The binder, a nanobody, covers a mixed surface on a PDZ domain-containing protein from Methylacidiphilum kamchatkense: one side of a helix, parts of several strands and the loops around them. All structures and outcomes described here are computed, not measured.

Target: MTVTGDLQNVFGGLHVVDLDPTLRSRLSLSPKATGIYLVDVEGGYPAFDLLYPGDVIEEIRRPGSAPIKIHSVAEFLQLINQIPATESVAVFLQRGNNQMFVLLKP

Starting nanobody: EVQLVESGGGQVETGGSLRLSCQASGSLSSIFVAAWFRQRPGKEREFVATIDMILDSTTYGSSVKGRFTISRDNAKSTVYLQMNSLKPEDTAVYYCYAQQRGSPSWGQGTQVTVSS

In silico complex, binder last:
Amino acid sequence: MTVTGDLQNVFGGLHVVDLDPTLRSRLSLSPKATGIYLVDVEGGYPAFDLLYPGDVIEEIRRPGSAPIKIHSVAEFLQLINQIPATESVAVFLQRGNNQMFVLLKP
Amino acid sequence: EVQLVESGGGQVETGGSLRLSCQASGSLSSIFVAAWFRQRPGKEREFVATIDMILDSTTYGSSVKGRFTISRDNAKSTVYLQMNSLKPEDTAVYYCYAQQRGSPSWGQGTQVTVSS
């Protein structure tokens, strides 16, 4: 179970866990679905009111870059540690039965 | 889409307690996670607590941890927020939130006012 509360970029304040077969089944995802599950989002951080508990983060896209699929919390942390505090990042996510892009702005 | 109805708000003195209720239209078994959020006067909305129906766990915002407890009663299709040791800074509109297979749902909110 991992928190990003110390990060000073758009991904600060997140509490995330890896997907596993139980989560995939209970969320009605494909057994091969990739992503990370969002447990909560602290107020006062850029992602608040844009990402919500229960979301599955599937991809991130930095400006001028191809989408990056997220396979684990460890991979996610390595990627977001490189992101400058001033950079906006798009997130592709599953929320209930819907998939959507959400833009996180500093 | 599940409908959520909050109740239990009101006015209470500093140090007092209140219990908020959030009744869902239908079984809680269709809900992945329920949460309480609040919006204090002049402030952005903030996270208060979650109860995750899949992970079978609870989490709390740092300002309420140790004072507030989220729980559920499946038979009544209700999620609760027990608020103890209330402070004036807990004055806010409290919103219930649920995510399930459809679109997420919000309640209309209930006012909590903590007097000095």
């Amino acid at each position: 179970m991992t928190v990003t509360g110390d990060l000073q970029n758009v991904f600060g304040g997140l509490h995330v866990v890896d997907l596993d077969p139980t989560l995939r089944s209970r969320l009605s995802l494909s057994p091969k679905a990739t992503g990370i599950y969002l447990v909560d989002v602290e107020g006062g951080y850029p992602a608040f009111d844009l990402l919500y508990p229960g979301d599955v983060i599937e991809e991130i896209r930095r400006p001028g870059s191809a989408p990056i699929k997220i396979h684990s919390v460890a991979e996610f942390l390595q990627l977001i540690n490189q992101i400058p505090a001033t950079e906006s990042v798009a997130v592709f996510l599953q929320r209930g039965n819907n998939q959507m892009f959400v833009l996180l702005k500093p | 889409e599940v409908q959520l109805v909050e109740s239990g708000g009101g006015q209470v003195e500093t140090g007092g307690s209140l219990r908020l209720s959030c009744q869902a239209s239908g079984s809680l078994s269709s809900i992945f996670v329920a949460a309480w959020f609040r919006q204090r006067p002049g402030k952005e909305r903030e996270f208060v607590a979650t109860i995750d129906m899949i992970l079978d766990s609870t989490t709390y915002g740092s300002s309420v941890k140790g004072r507030f407890t989220i729980s559920r009663d499946n038979a009544k299709s209700t999620v609760y927020l027990q608020m103890n040791s209330l402070k004036p800074e807990d004055t806010a509109v409290y919103y219930c939130y649920a995510q399930q297979r459809g679109s997420p749902s919000w309640g209309q909110g209930t006012q909590v006012t903590v007097s000095s």

Residues are numbered sequentially along each chain, not by an antibody scheme. Every edit is made in the binder, on the current lead. The first lead is the starting nanobody, which has no reliably predicted position on the target.

## Design 1

Ile54→Phe/Gly102→Tyr comes out behind the start in the prediction. The edits add aromatic rings to CDR2 and CDR3, but neither version docks convincingly, so contacts cannot explain the loss.

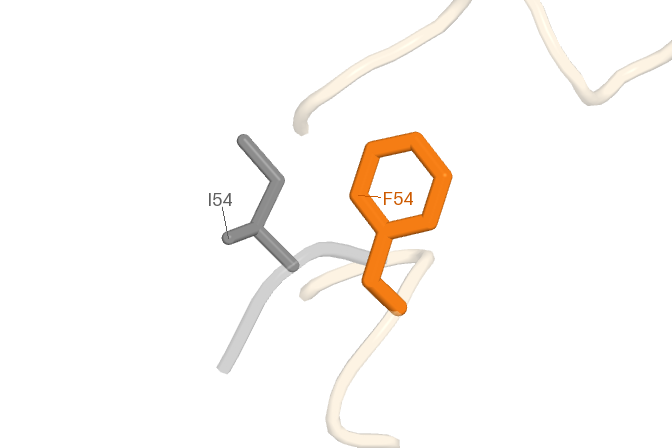
Ile54→Phe, with the old binder laid onto the new pose and no target residue near enough to draw; close-ups show old side chains in gray, new ones in orange and target residues in blue. These views use one predicted model apiece and draw its polar contacts as dashes; the text goes by what most predictions agree on, which may be fewer bonds.

## Design 2

Gln99→Leu comes out about level with the start. A hydrocarbon side chain replaces an amide in CDR3, and the binder's placement stays uncertain. The edit is not kept.

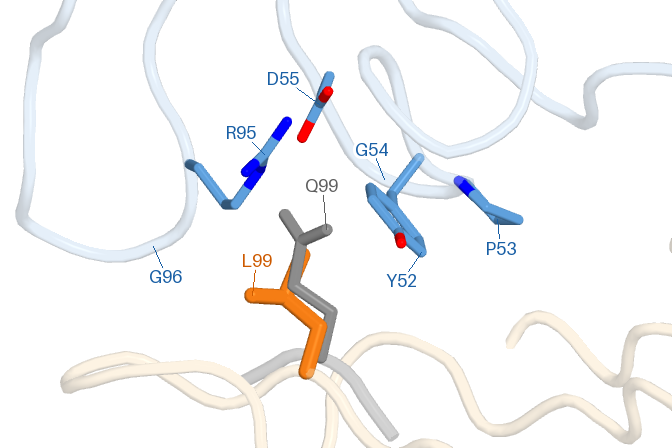
Gln99→Leu near target Pro53, Gly54, Asp55 and Arg95.

## Design 3

With Pro104→Asp, the prediction falls behind the start. CDR3 trades a rigid ring for a negative charge, but without a dependable pose on either side the cause remains open.

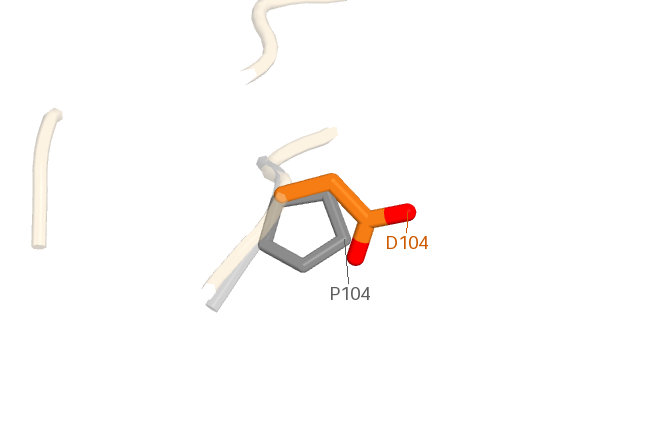
Pro104→Asp, with the old binder laid onto the new pose and no target residue within drawing range.

## Design 4

Asp56→Glu comes out ahead in the prediction and becomes the current lead. This CDR2 edit keeps the charge and adds a methylene group. The binder now sits definitely enough for its contacts to be read, yet Glu56 makes no lasting one with the target, so any benefit is presumably indirect.

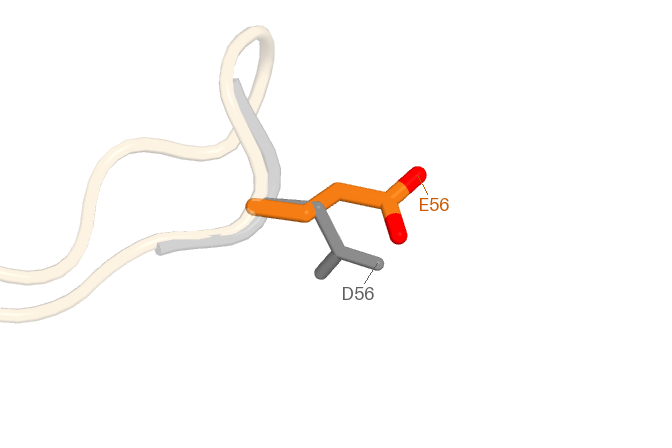
Asp56→Glu, with no target residue close enough to show.

## Design 5

Phe32→Pro lands far behind the current lead. In CDR1, Phe32 rests against Leu27 of the target helix, and with proline the pose becomes unreliable. Proline probably both gives up that hydrophobic contact and constrains the loop's backbone.

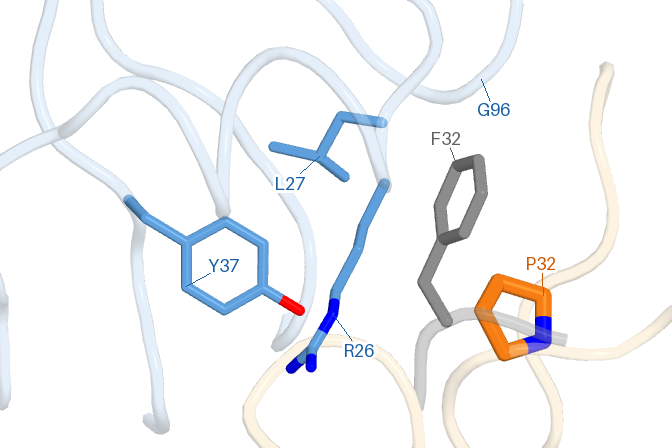
Phe32→Pro beside target Arg26, Leu27 and Tyr37.

## Design 6

The prediction puts Asp52→Glu far behind. Asp52 of CDR2 lies against target Tyr37 and hydrogen-bonds to it, whereas the glutamate version finds no clear placement. Since the charge is unchanged, the site seems to depend on the exact reach of the carboxylate.

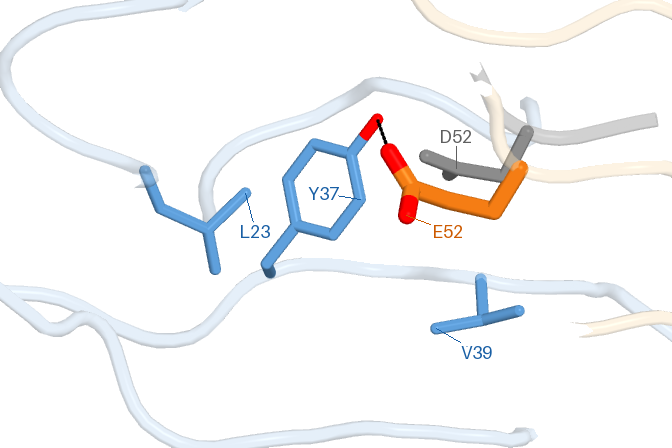
Asp52→Glu with target Leu23, Tyr37 and Val39.

## Design 7

Leu55→Gln comes out behind the current lead. The CDR2 leucine nestles against target Leu23 and Tyr37, and the docking turns uncertain without it. A polar amide is likely a poor partner for this largely nonpolar patch.

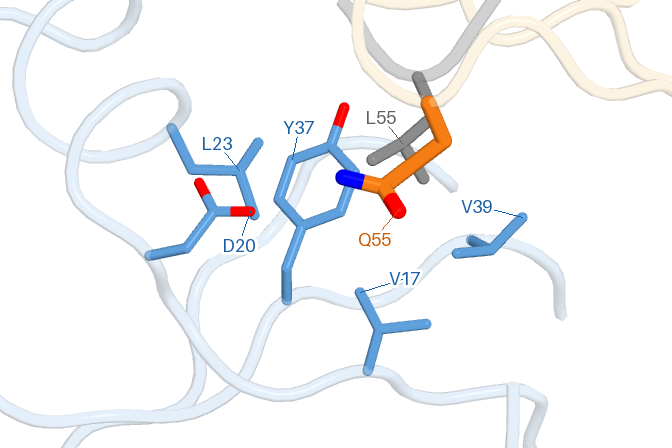
Leu55→Gln near target Val17, Leu23 and Tyr37.

## Design 8

Ile54→Val/Tyr97→Trp trails by a wide margin in the prediction. Ile54 leans on the target helix at Leu23, Arg26 and Leu27, while Tyr97 of CDR3 meets target Tyr52. Shortening the first and enlarging the second leaves no trustworthy pose, and this design alone cannot divide the blame.

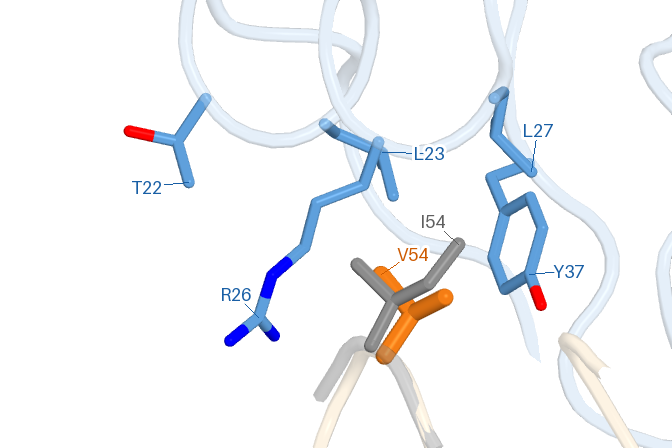
Ile54→Val against target Leu23, Arg26 and Leu27.

## Design 9

Val33→Gly also comes out far behind. Val33 in CDR1 touches the ring of target Pro53, and the glycine version cannot be placed with confidence. Removing the side chain probably leaves a gap there and may loosen the loop.

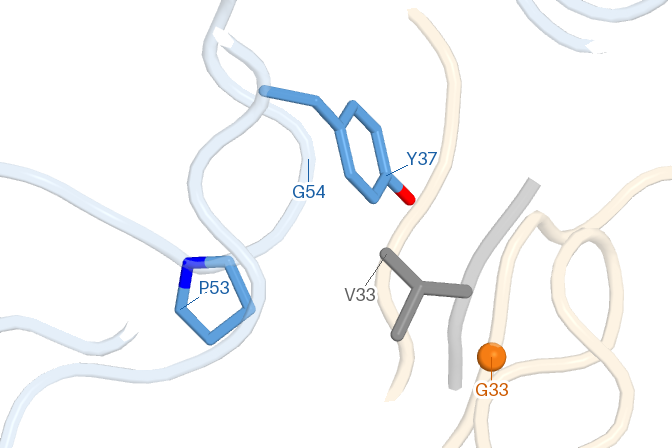
Val33→Gly near target Tyr37, Pro53 and Gly54.

## Design 10

On its own, Tyr97→Trp comes out behind the current lead. The pose is again doubtful, perhaps because the larger indole fits poorly where tyrosine lies against target Tyr52. The drop is smaller than in design 8, which suggests that Ile54→Val adds a cost of its own there.

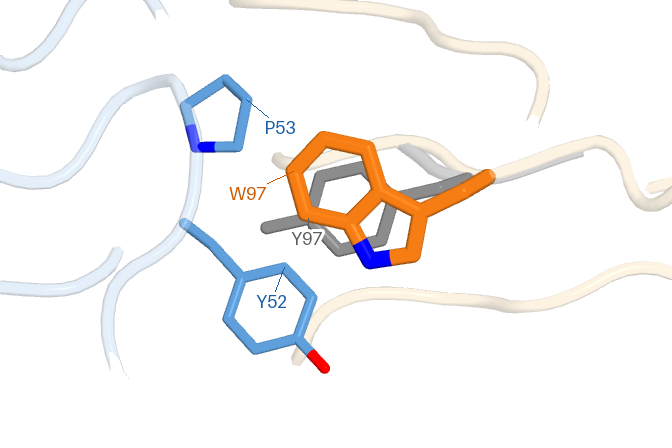
Tyr97→Trp beside target Tyr52 and Pro53.

## Design 11

Ile54→Trp/Gln99→Tyr finishes far behind in the prediction. Besides replacing the isoleucine on the target helix, it removes a well-connected glutamine. Gln99 hydrogen-bonds to target Asp55 and to the backbone of target Pro53 and Gly96, and sits against target Gly54 and Arg95. No clear pose survives, and either bulky ring could be crowding its site.

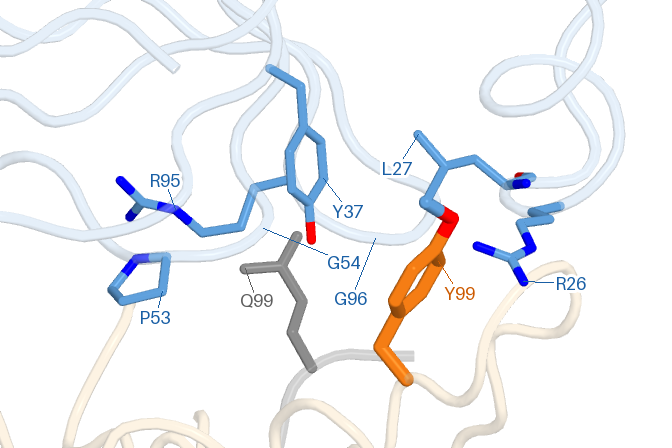
Gln99→Tyr among target Pro53, Gly54, Arg95 and Gly96.

## Design 12

Ser103→Arg falls behind the current lead. This CDR3 serine only grazes target Asn98, yet the arginine version loses its defined position. A long, charged side chain may be hard to accommodate, though so light a contact explains little.

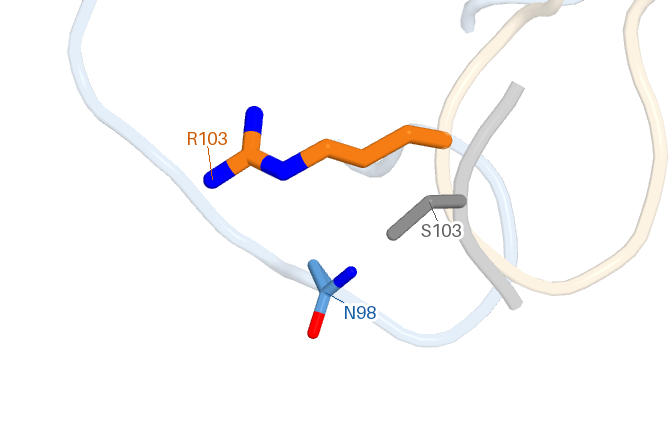
Ser103→Arg next to target Asn98.

## Design 13

Asp52→Ile comes out far behind, with no dependable docking. Isoleucine cannot make aspartate's hydrogen bond to target Tyr37. Taken with design 6, this suggests that the position needs both a polar group and a short side chain.

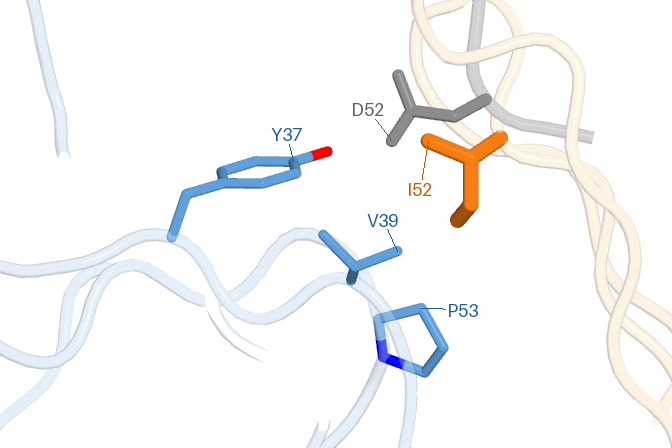
Asp52→Ile near target Tyr37, Val39 and Pro53.

## Design 14

Ala34→Val/Ile54→Leu comes out far ahead in the prediction, and both edits pass into the current lead. Leu54 covers the same target residues as isoleucine did: Leu23, Arg26 and Leu27. Position 34 in CDR1 has no persistent target contact as either alanine or valine. Leucine's different branching might suit the helix, or valine might brace the binder internally, but the contacts show neither effect and the edits are never tested apart.

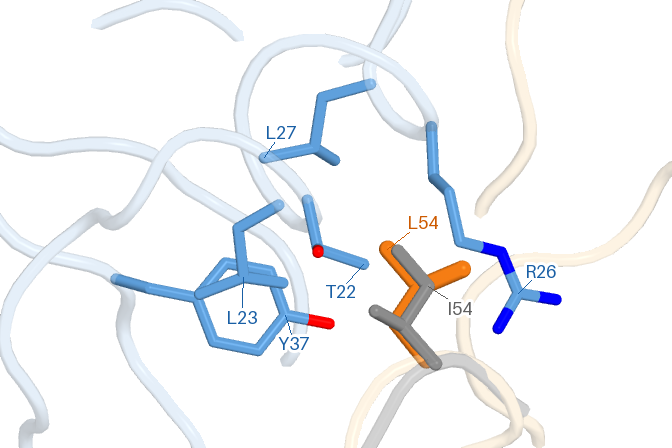
Ile54→Leu against target Leu23, Arg26 and Leu27.

## Design 15

Gln99→Tyr/Gly102→Asn drops far behind the current lead. The glutamine's hydrogen-bonding amide gives way to a ring, and a side chain is added where Gly102 brushes target Arg95, Gly96 and Asn97. The pose becomes uncertain. Both designs containing Tyr99 fare badly, which hints at limited room, although each carries a second edit.

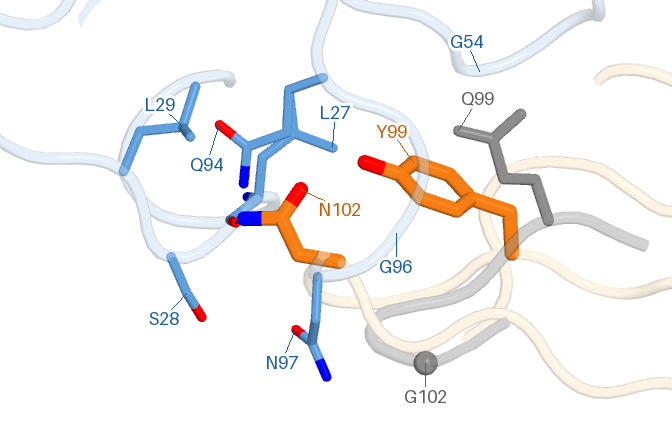
Gln99→Tyr/Gly102→Asn near target Leu27, Gly54, Gly96 and Asn97.

## Design 16

For Asp52→Tyr/Leu54→Asp, the prediction is again far behind. A large ring replaces the aspartate bonded to target Tyr37, and a charge replaces the leucine lying on target Leu23, Arg26 and Leu27. Either could account for the loss of a reliable pose. The nearby positive charge of target Arg26 evidently does not rescue the pair.

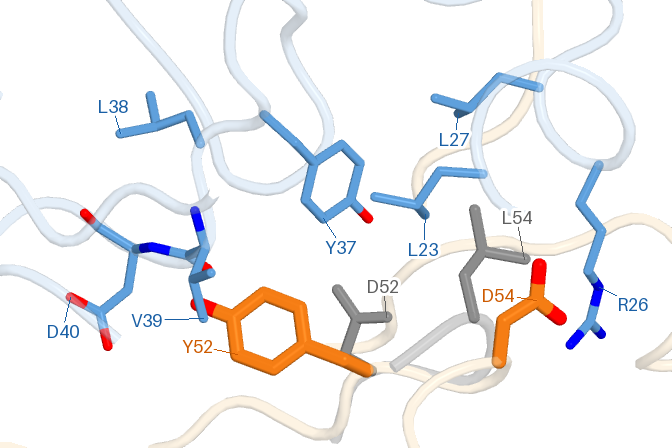
Asp52→Tyr/Leu54→Asp, laid onto the earlier design's pose, with target Leu23, Arg26, Leu27 and Tyr37.

## Design 17

Gln99→Leu, now made on the current lead, comes out ahead in the prediction and is kept. Leucine gives up the hydrogen bonds to target Pro53, Asp55 and Gly96 but stays against target Gly54 and Arg95. Those bonds may barely repay the cost of taking an amide out of water, so a nonpolar group of similar size could serve better. The same edit makes little difference in design 2, perhaps because that binder has no settled pose in which to benefit.

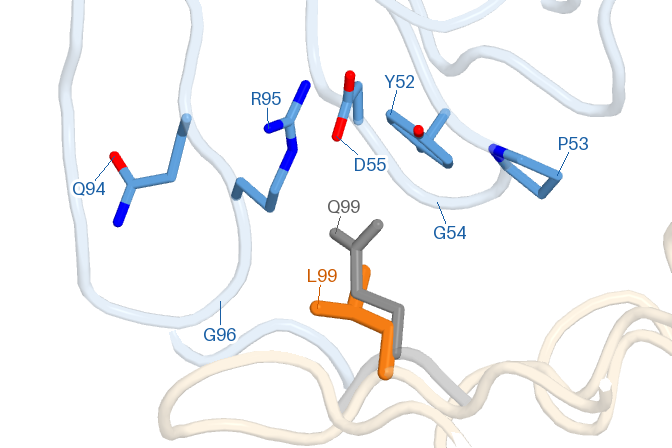
Gln99→Leu among target Pro53, Gly54, Asp55, Arg95 and Gly96.

## The final design

Design 17 is the best overall. It carries Ala34→Val/Ile54→Leu/Asp56→Glu/Gln99→Leu, comes out far ahead of the start in the prediction, and has a confidently modelled interface.

Final nanobody: EVQLVESGGGQVETGGSLRLSCQASGSLSSIFVVAWFRQRPGKEREFVATIDMLLESTTYGSSVKGRFTISRDNAKSTVYLQMNSLKPEDTAVYYCYALQRGSPSWGQGTQVTVSS

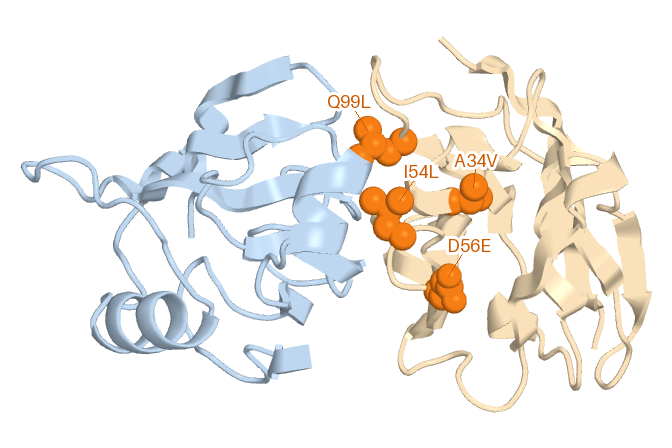
The final complex, with the target in pale blue, the binder in pale orange and the side chains that differ from the start as orange spheres.

## What the predictions favor

On the target helix and neighboring strands, the predictions favor hydrophobic side chains. Binder Phe32 covers target Leu27, binder Leu54 lies along target Leu23, Arg26 and Leu27, and binder Leu55 reaches target Val17, Leu23 and Tyr37. Beside them, binder position 52 is best left as aspartate, hydrogen-bonded to target Tyr37.

Around target Tyr52 and Pro53, the predictions favor keeping the binder's small nonpolar Val33 and aromatic Tyr97. At binder position 99, a medium-sized aliphatic side chain suits target Gly54 and Arg95 in the docked lead. Glu56 and Val34 belong to the favored combination without steadily touching the target, though Val34's own contribution is unknown.

The binder's framework also contributes in the final model, through positions that are never edited. Its Phe37 meets target Phe48, Tyr52 and Pro53, its Trp106 rests on target Tyr52, and its Arg45 forms a salt bridge with target Asp49. Further untested hydrogen bonds link binder Thr59 to target Asp40, and binder Arg101 to target Ser28 and Asn97.

The edits to avoid in the binder are proline at 32, glycine at 33, a longer or nonpolar residue at 52, glutamine at 55, tryptophan at 97 and arginine at 103. Aromatic rings at 54, 99 or 102, and valine or aspartate at 54, also appear disfavored, but that evidence comes only from paired edits.